Target, a DUF2325 domain-containing protein from Bacillota: MKQAIIYARGRKRGRLQEQIAICKLFAKCNGYRAVRVVCQTGSFPAIRKLACHSAENIIVASPSVLGSPAHFLARRTKFNLMGKRVLIATKEEVR

Starting design, an antibody Fv: VH: QVQLKQSGAELMKPGASVKISCKATGYTFTRYLMEWVKQRPGHGLEWIGEINPKNGDTNYNEKFKGKATLTADTSSNTAYMQLSSLTSEDSAVYYCARENRVFKRGRYHFIMDFWGQGTSVTVSS VL: DIQLTQSPASLSASVGETVTITCRASGNIEGMLAWYQQKQGKSPQLLVYNANILEDGVPSRFSGSGSGTQYSLKINSLQPEDFGNYYCQHDIESPYTFGGGTKLELK

The predicted pose of the binder on its target:
């Protein structure tokens, strides 16, 4: 089973829990093992922390977790160059 | 009514292998993950791993990789756990439990809502 | 791996007393904690999930609370059927470990 980090970022704790739940559902439905969950309530994404982890996959609830559209594309490109895949959790059909 | 019926107690010799069964009734077997839990006296509960019966995908606690092998047979609605190379450390009660998804307070929660009765494995010295 | 430390390991109490059991996580689990009760010779039974949501059919004298790394289960006005073992478990990330347990005994 492929290893993944779940990354959640937001200003409110309830919003972090919602992101984690969506990403966990995506991981369970798509054959990923969530081996680390990183939560942040600050303005800047914890990019270095994610990049240094051995897991090859990073799951986020939406692109905006990694910033503006331009920042998301730049950060995804940087992760791809480091051999990491950024996955956007989509609404999964139950069953 | 959801039920998980496990196979009976096993008395095993060191070095042997044992296969524990967990038969599911009262629900659609392939729609729920099956969890496995170990309980030794004095050591509490340990999560072993889980299996998706629909496709056979497994997720193991690293502590149990190489020791436990999880499988599922959708034709008989039965999950299995095989324990290999038995030692006295493997003497325990083993449980299967269904993982359900419940929606409450605007999000999904994952709970182990129904448990089997447990299977006692004793490894003689 | 996230470790859960329960305290106390054992507790003696009388019927009618109120007790609190704690569970400390080695890392933030964002409220993704469940409590189970196991009576002697029986399978575990879910009491609480997501730190503070009572499973259907669980008496309201049970309540869960906590956030971050610190969580508690409170049992108001203990009844004879409440004695047994209690375990916390997190499900934020794999492996989904349990706490070491708390044995609640009649004094």

The site spanned helical target residues from R13 to C29, strand and loop residues from G31 to C39, and the outlying M1 and R95. Binder residues are marked VH or VL, unmarked residues are the target's, and numbering is sequential along each chain. All structures and effects on binding are computed estimates, not measurements.

## VH E99→D

Carrying VH E99→D, the binder was predicted to bind far worse than the starting design. This CDR-H3 glutamate had formed a salt bridge with K28, and the mutant could not be placed reliably on the target. Aspartate keeps the charge but is one carbon shorter, so it may have fallen short of the lysine.

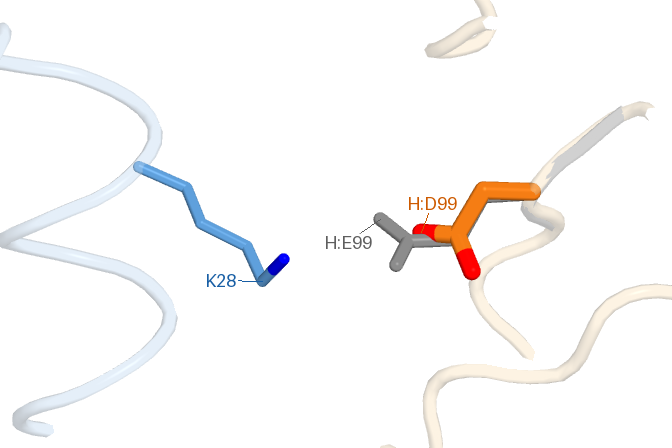
VH E99→D laid onto the earlier pose near K28, with the old side chain gray, the new one orange and the target blue. Throughout, dashed lines are the polar contacts of just the one model drawn; the discussion ignores those that don't recur across predictions.

## VH R31→K

The VH R31→K mutant, set against the starting design, was a much weaker binder in the prediction. The CDR-H1 arginine had rested against R95, whereas the mutant had no dependable binding geometry. Lysine keeps the charge and loses the flat guanidinium group, but this one contact hardly explains so large a drop.

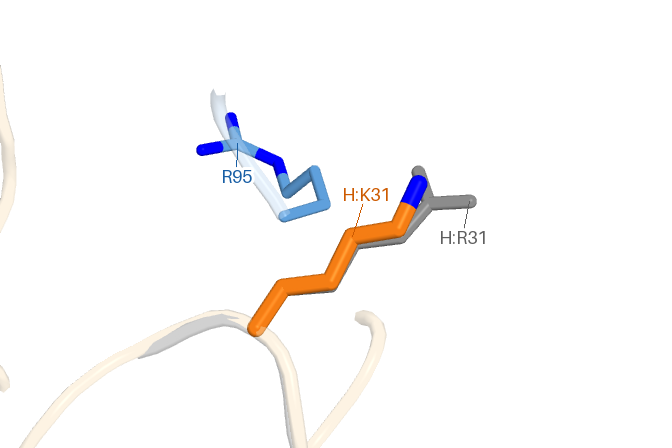
VH R31→K laid onto the earlier pose, with target R95.

## VL S94→D

VL S94→D was expected to give a far worse binder than the starting design. The serine, in CDR-L3, had shared a backbone-to-backbone hydrogen bond with A34, and no convincing complex emerged for the mutant. Aspartate has the same backbone atoms, so its larger, charged side chain may have disturbed the loop's close approach to the strand.

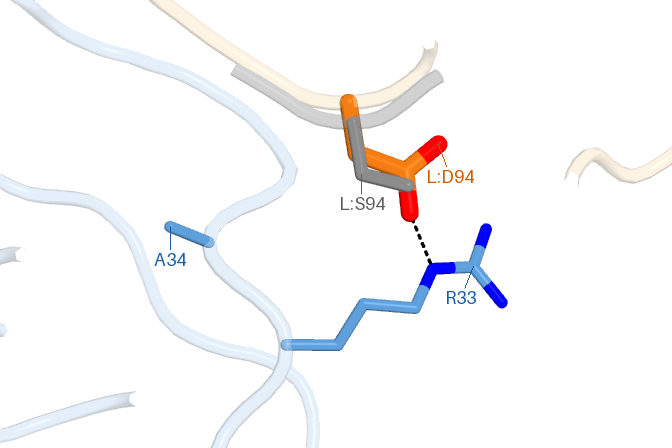
VL S94→D with target R33 and A34.

## VL N50→P

With VL N50→P in place, predicted binding was far weaker than for the starting design. The CDR-L2 asparagine had only grazed Q17, yet the mutant's position on the target was uncertain. Proline restricts the backbone and lacks an amide hydrogen, so a distorted loop seems a likelier cause than the lost contact.

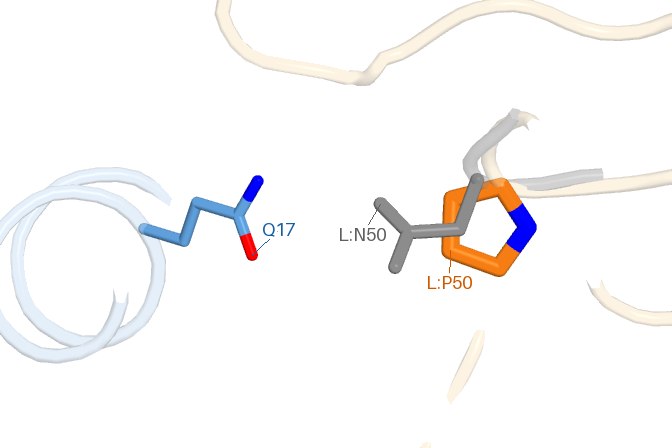
VL N50→P laid onto the earlier pose, with target Q17.

## VL E30→W

The computed effect of VL E30→W on binding, judged against the starting design, was an improvement. The CDR-L1 glutamate had made a salt bridge with R13 and lain against I20 and C39. Tryptophan gave up the salt bridge but packed against all three residues and L16, keeping the backbone hydrogen bond to Q17. VL I92 also gained contact with I20. This largely nonpolar patch probably suited a broad ring better than a carboxylate. The mutation was carried forward.

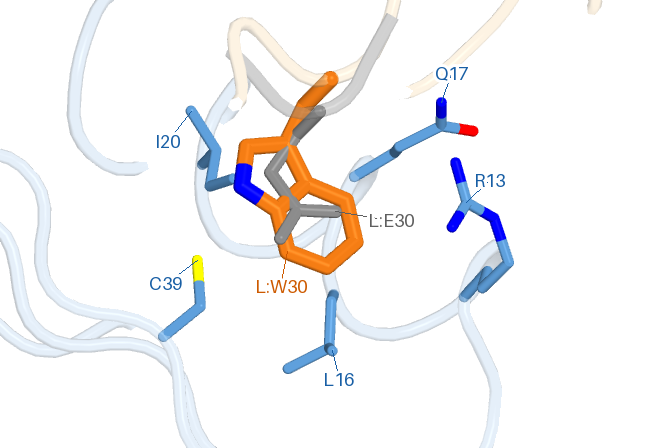
VL E30→W with target R13, L16, Q17, I20 and C39.

## VL M32→F

Judged against the best design so far, VL M32→F conferred improved predicted binding. Methionine at this CDR-L1 position had touched I20 and K24, and phenylalanine kept both while adding Q17. These residues lie on successive turns of one helix face, which a rigid ring plausibly covered better than a flexible chain. The mutation was kept alongside VL W30.

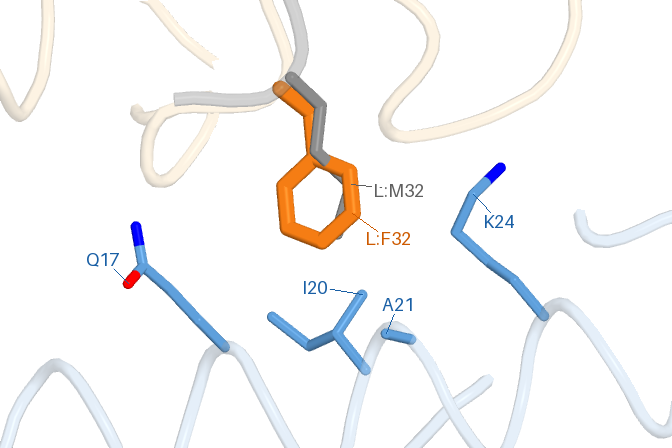
VL M32→F with target Q17, I20, A21 and K24.

## VH R31→K

Carrying VH R31→K, now on top of VL W30 and VL F32, the binder was predicted to bind like the best design so far. Neither arginine nor lysine held a steady target contact here, although Q17 lost its hydrogen bond from VH R107 and its packing with VL F32. The mutation was not kept. Its earlier cost evidently depended on the surrounding design, perhaps because the starting complex was more easily unsettled.

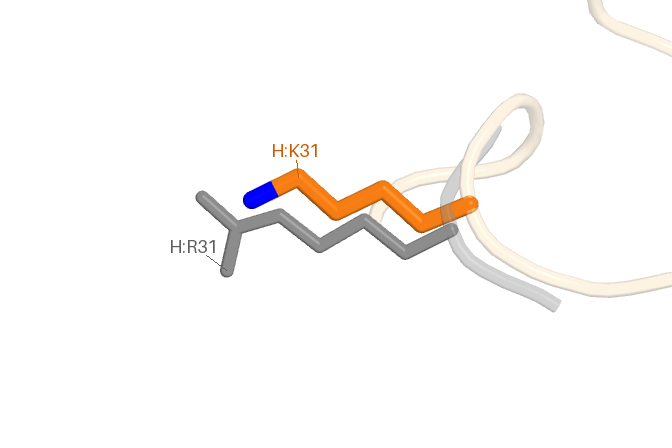
VH R31→K, with no target residue close enough to draw.

## VH T58→L

The VH T58→L mutant was modelled as a binder equivalent to the best design so far. Threonine and leucine alike only brushed M1 from this CDR-H2 position. The added nonpolar bulk apparently found nothing to cover, and threonine stayed.

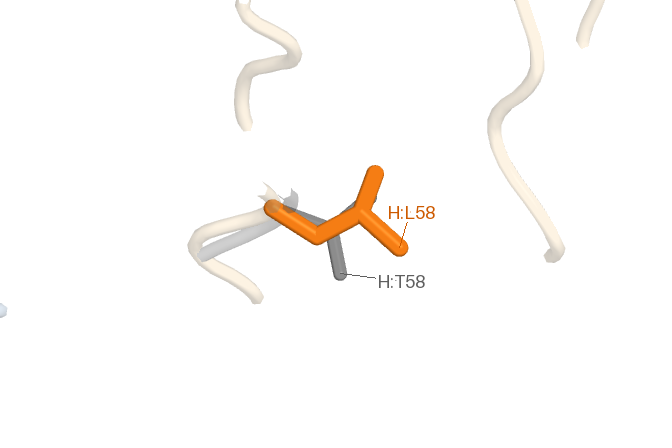
VH T58→L, with no target residue near enough to show.

## VH T58→R

VH T58→R was probably a neutral change from the best design so far, according to the prediction. Arginine had the same marginal contact with M1 as threonine, and its charge found no partner on the target. It was not adopted.

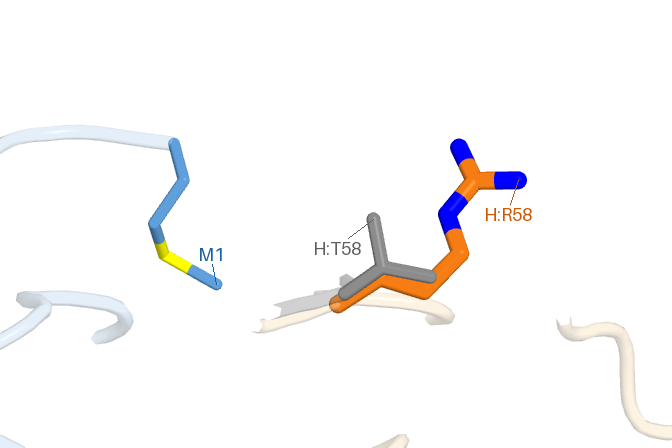
VH T58→R with target M1.

## VL I92→Y

With VL I92→Y in place, predicted binding was weaker than for the best design so far. The CDR-L3 isoleucine had bridged I20 on the helix and V37 on the strand, while tyrosine held only V37. VH F110 also lost K24 and VL E93 lost V35, although VH T58 gained a backbone hydrogen bond with M1. The long, polar-tipped ring probably fitted between helix and strand less well than a compact branched chain, and isoleucine was retained.

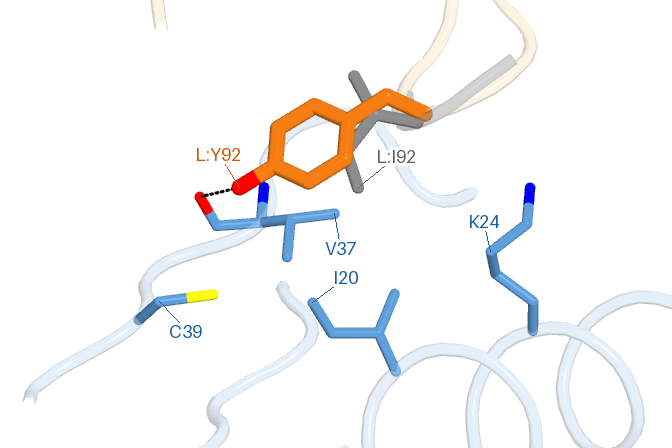
VL I92→Y with target I20, K24, V37 and C39.

## VH F110→L

The predicted effect of VH F110→L, relative to the best design so far, was neutral. The CDR-H3 phenylalanine had covered K24, L25 and K28, whereas leucine reached only K28. Meanwhile VH E99 gained packing against K28 and VL E93 formed a salt bridge with R36, which may have offset the loss. Phenylalanine remained.

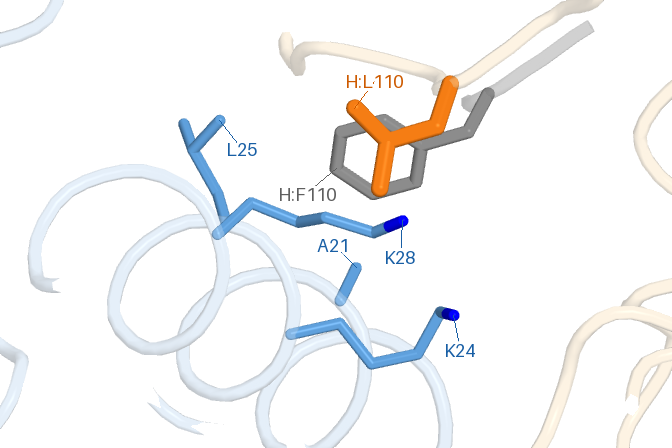
VH F110→L with target A21, K24, L25 and K28.

## VH T58→F

Judged against the best design so far, VH T58→F conferred no real change in computed binding. A glancing contact with M1 became a backbone-to-backbone hydrogen bond, while VH F110 lost contact with K24. The ring itself gained no packing on the target, and the mutation was left out.

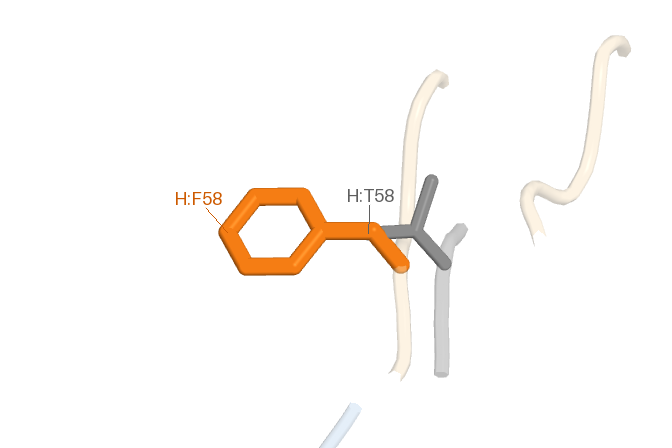
VH T58→F, with no target residue within drawing range.

## VL G31→N

Carrying VL G31→N, the binder was expected to bind about as well as the best design so far. The CDR-L1 glycine had scarcely reached R13 and Q17, whereas asparagine hydrogen-bonded to R13 and lay against Q17. However, VL W30 traded its backbone hydrogen bond to Q17 for packing, and VL F32 lost that residue. Gains and losses within the loop seemed to cancel, so glycine stayed.

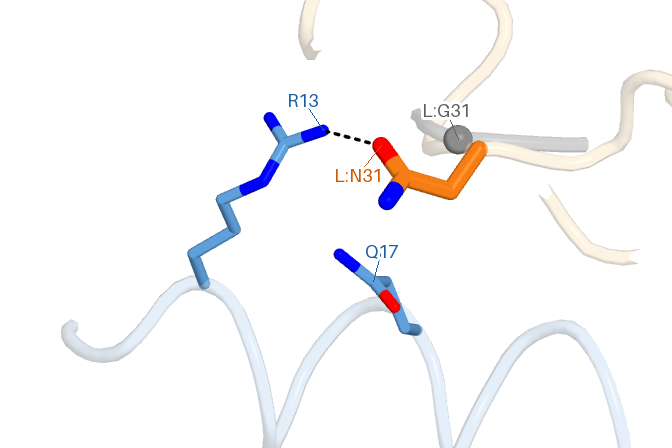
VL G31→N with target R13 and Q17.

## VH T58→Y

The VH T58→Y mutant, set against the best design so far, was an equivalent binder in the prediction and was not kept. Like phenylalanine, tyrosine replaced the faint M1 contact with a backbone hydrogen bond, and VH F110 again lost K24. The similar outcomes of aliphatic, charged and aromatic residues suggested that this side chain contributed little.

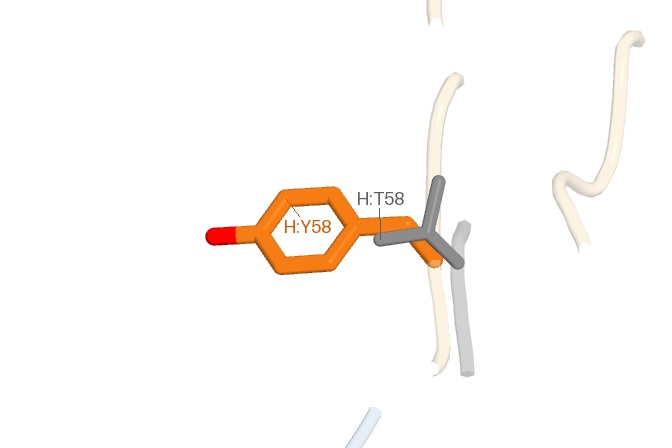
VH T58→Y, with no target residue close enough to draw.

## VH E50→Y

VH E50→Y was predicted to give a better binder than the best design so far, and it was carried forward. This CDR-H2 glutamate had formed a salt bridge with K28 in the starting design but by now hardly reached it. Tyrosine made only light contact with M1, K28 and Y32, which does not readily explain the gain. It may have filled space or removed a poorly paired charge from the interface.

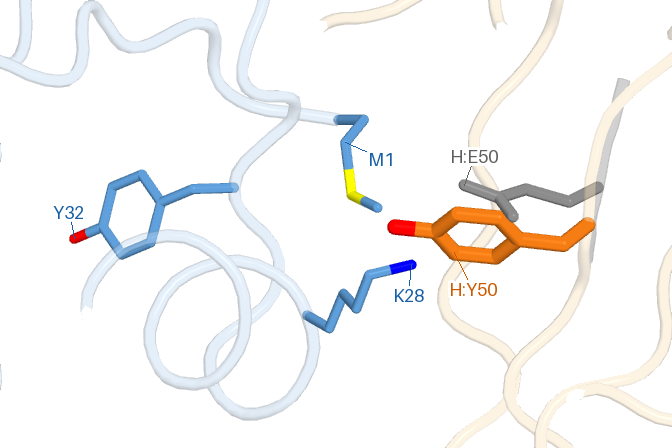
VH E50→Y with target M1, K28 and Y32.

## VH D57→Y

With VH D57→Y in place, modelled binding was about the same as for the best design so far. The CDR-H2 aspartate had rested on M1, while tyrosine lay against the target's N30 and G31 instead. One peripheral contact apparently substituted for another, and aspartate was retained.

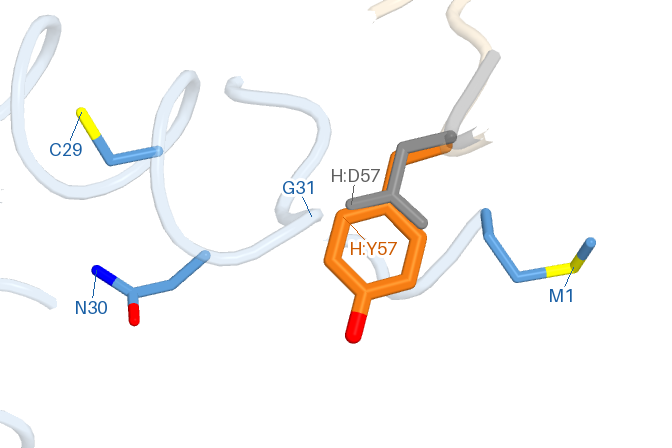
VH D57→Y with target M1, C29, N30 and G31.

## VH R107→S

The computed effect of VH R107→S, against the best design so far, was neutral. The CDR-H3 arginine had stretched across Q17, E18 and A21, which the short serine only skimmed. VL N50 gained a hydrogen bond to Q17, possibly compensating. The long side chain seemed dispensable, though the mutation was not adopted.

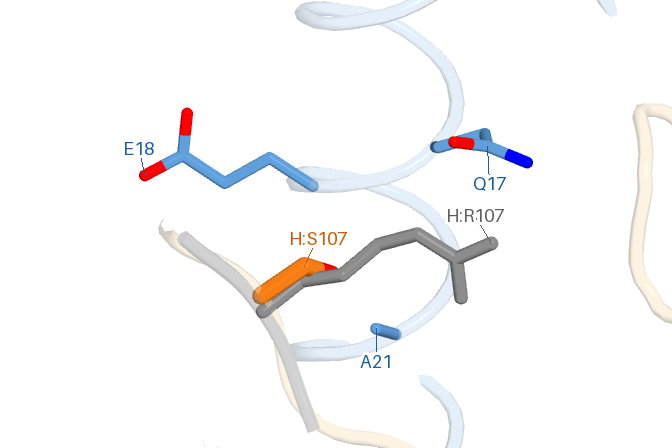
VH R107→S with target Q17, E18 and A21.

## VL E93→N

Judged against the best design so far, VL E93→N left predicted binding essentially unchanged and was not kept. Both CDR-L3 residues packed against V35 and R36, but the hydrogen bond to the target backbone moved from V37 to V35. A neutral polar group apparently served as well as an acid, even beside R36.

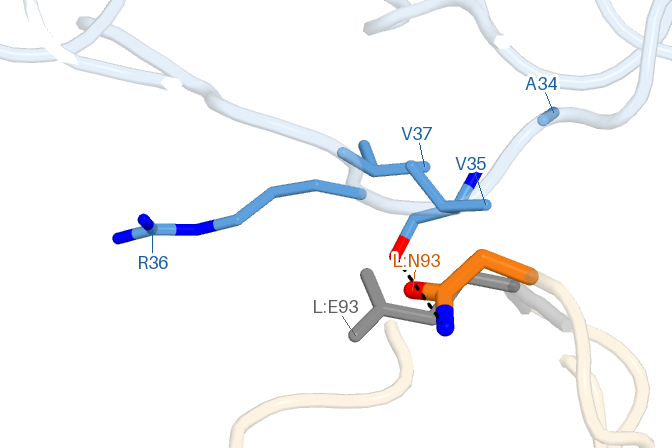
VL E93→N with target A34, V35, R36 and V37.

## The resulting design

The best design overall combined VL E30→W/M32→F with VH E50→Y. It was predicted to bind far better than the starting design, with a confidently modelled interface.

Final sequence: VH: QVQLKQSGAELMKPGASVKISCKATGYTFTRYLMEWVKQRPGHGLEWIGYINPKNGDTNYNEKFKGKATLTADTSSNTAYMQLSSLTSEDSAVYYCARENRVFKRGRYHFIMDFWGQGTSVTVSS VL: DIQLTQSPASLSASVGETVTITCRASGNIWGFLAWYQQKQGKSPQLLVYNANILEDGVPSRFSGSGSGTQYSLKINSLQPEDFGNYYCQHDIESPYTFGGGTKLELK

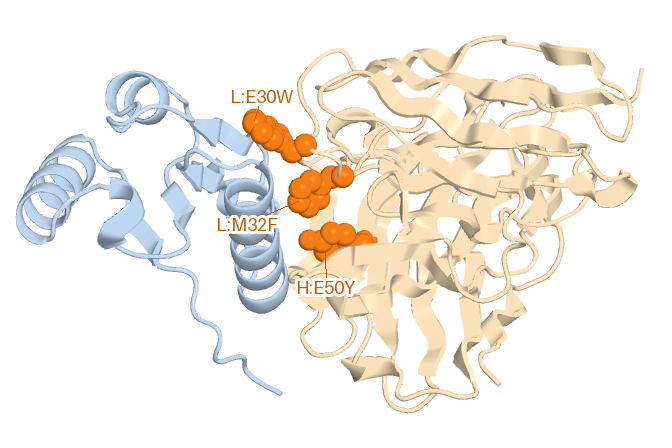
The whole final complex, with the target pale blue, the binder pale orange and side chains that differ from the start as orange spheres.

## What the target wants

The predictions favored aromatic cover for the helix face around I20: tryptophan at VL 30, reaching R13, L16 and C39, and phenylalanine at VL 32, spanning Q17 to K24. Beside them, a compact isoleucine at VL 92 joined I20 to V37.

The helix lysines were met by acids, with VH E99 at K28 and VL D91 at K24, although VL 91 was never varied. Acids were not preferred everywhere, since tyrosine surpassed glutamate at VH 50. VH F110 covered K24, L25 and K28, but leucine was tolerated. Along the strand, the models favored a small serine at VL 94, pairing with the A34 backbone, and accepted either glutamate or asparagine at VL 93.

The mutations tried at VH 57, VH 58, VH 107 and VL 31 made little predicted difference. The predictions argued against tyrosine at VL 92 and, on the starting design where they were tested, against aspartate at VH 99 or VL 94 and proline at VL 50. Lysine at VH 31 was costly in that design and neutral later, so a mutation's predicted effect may not transfer between designs.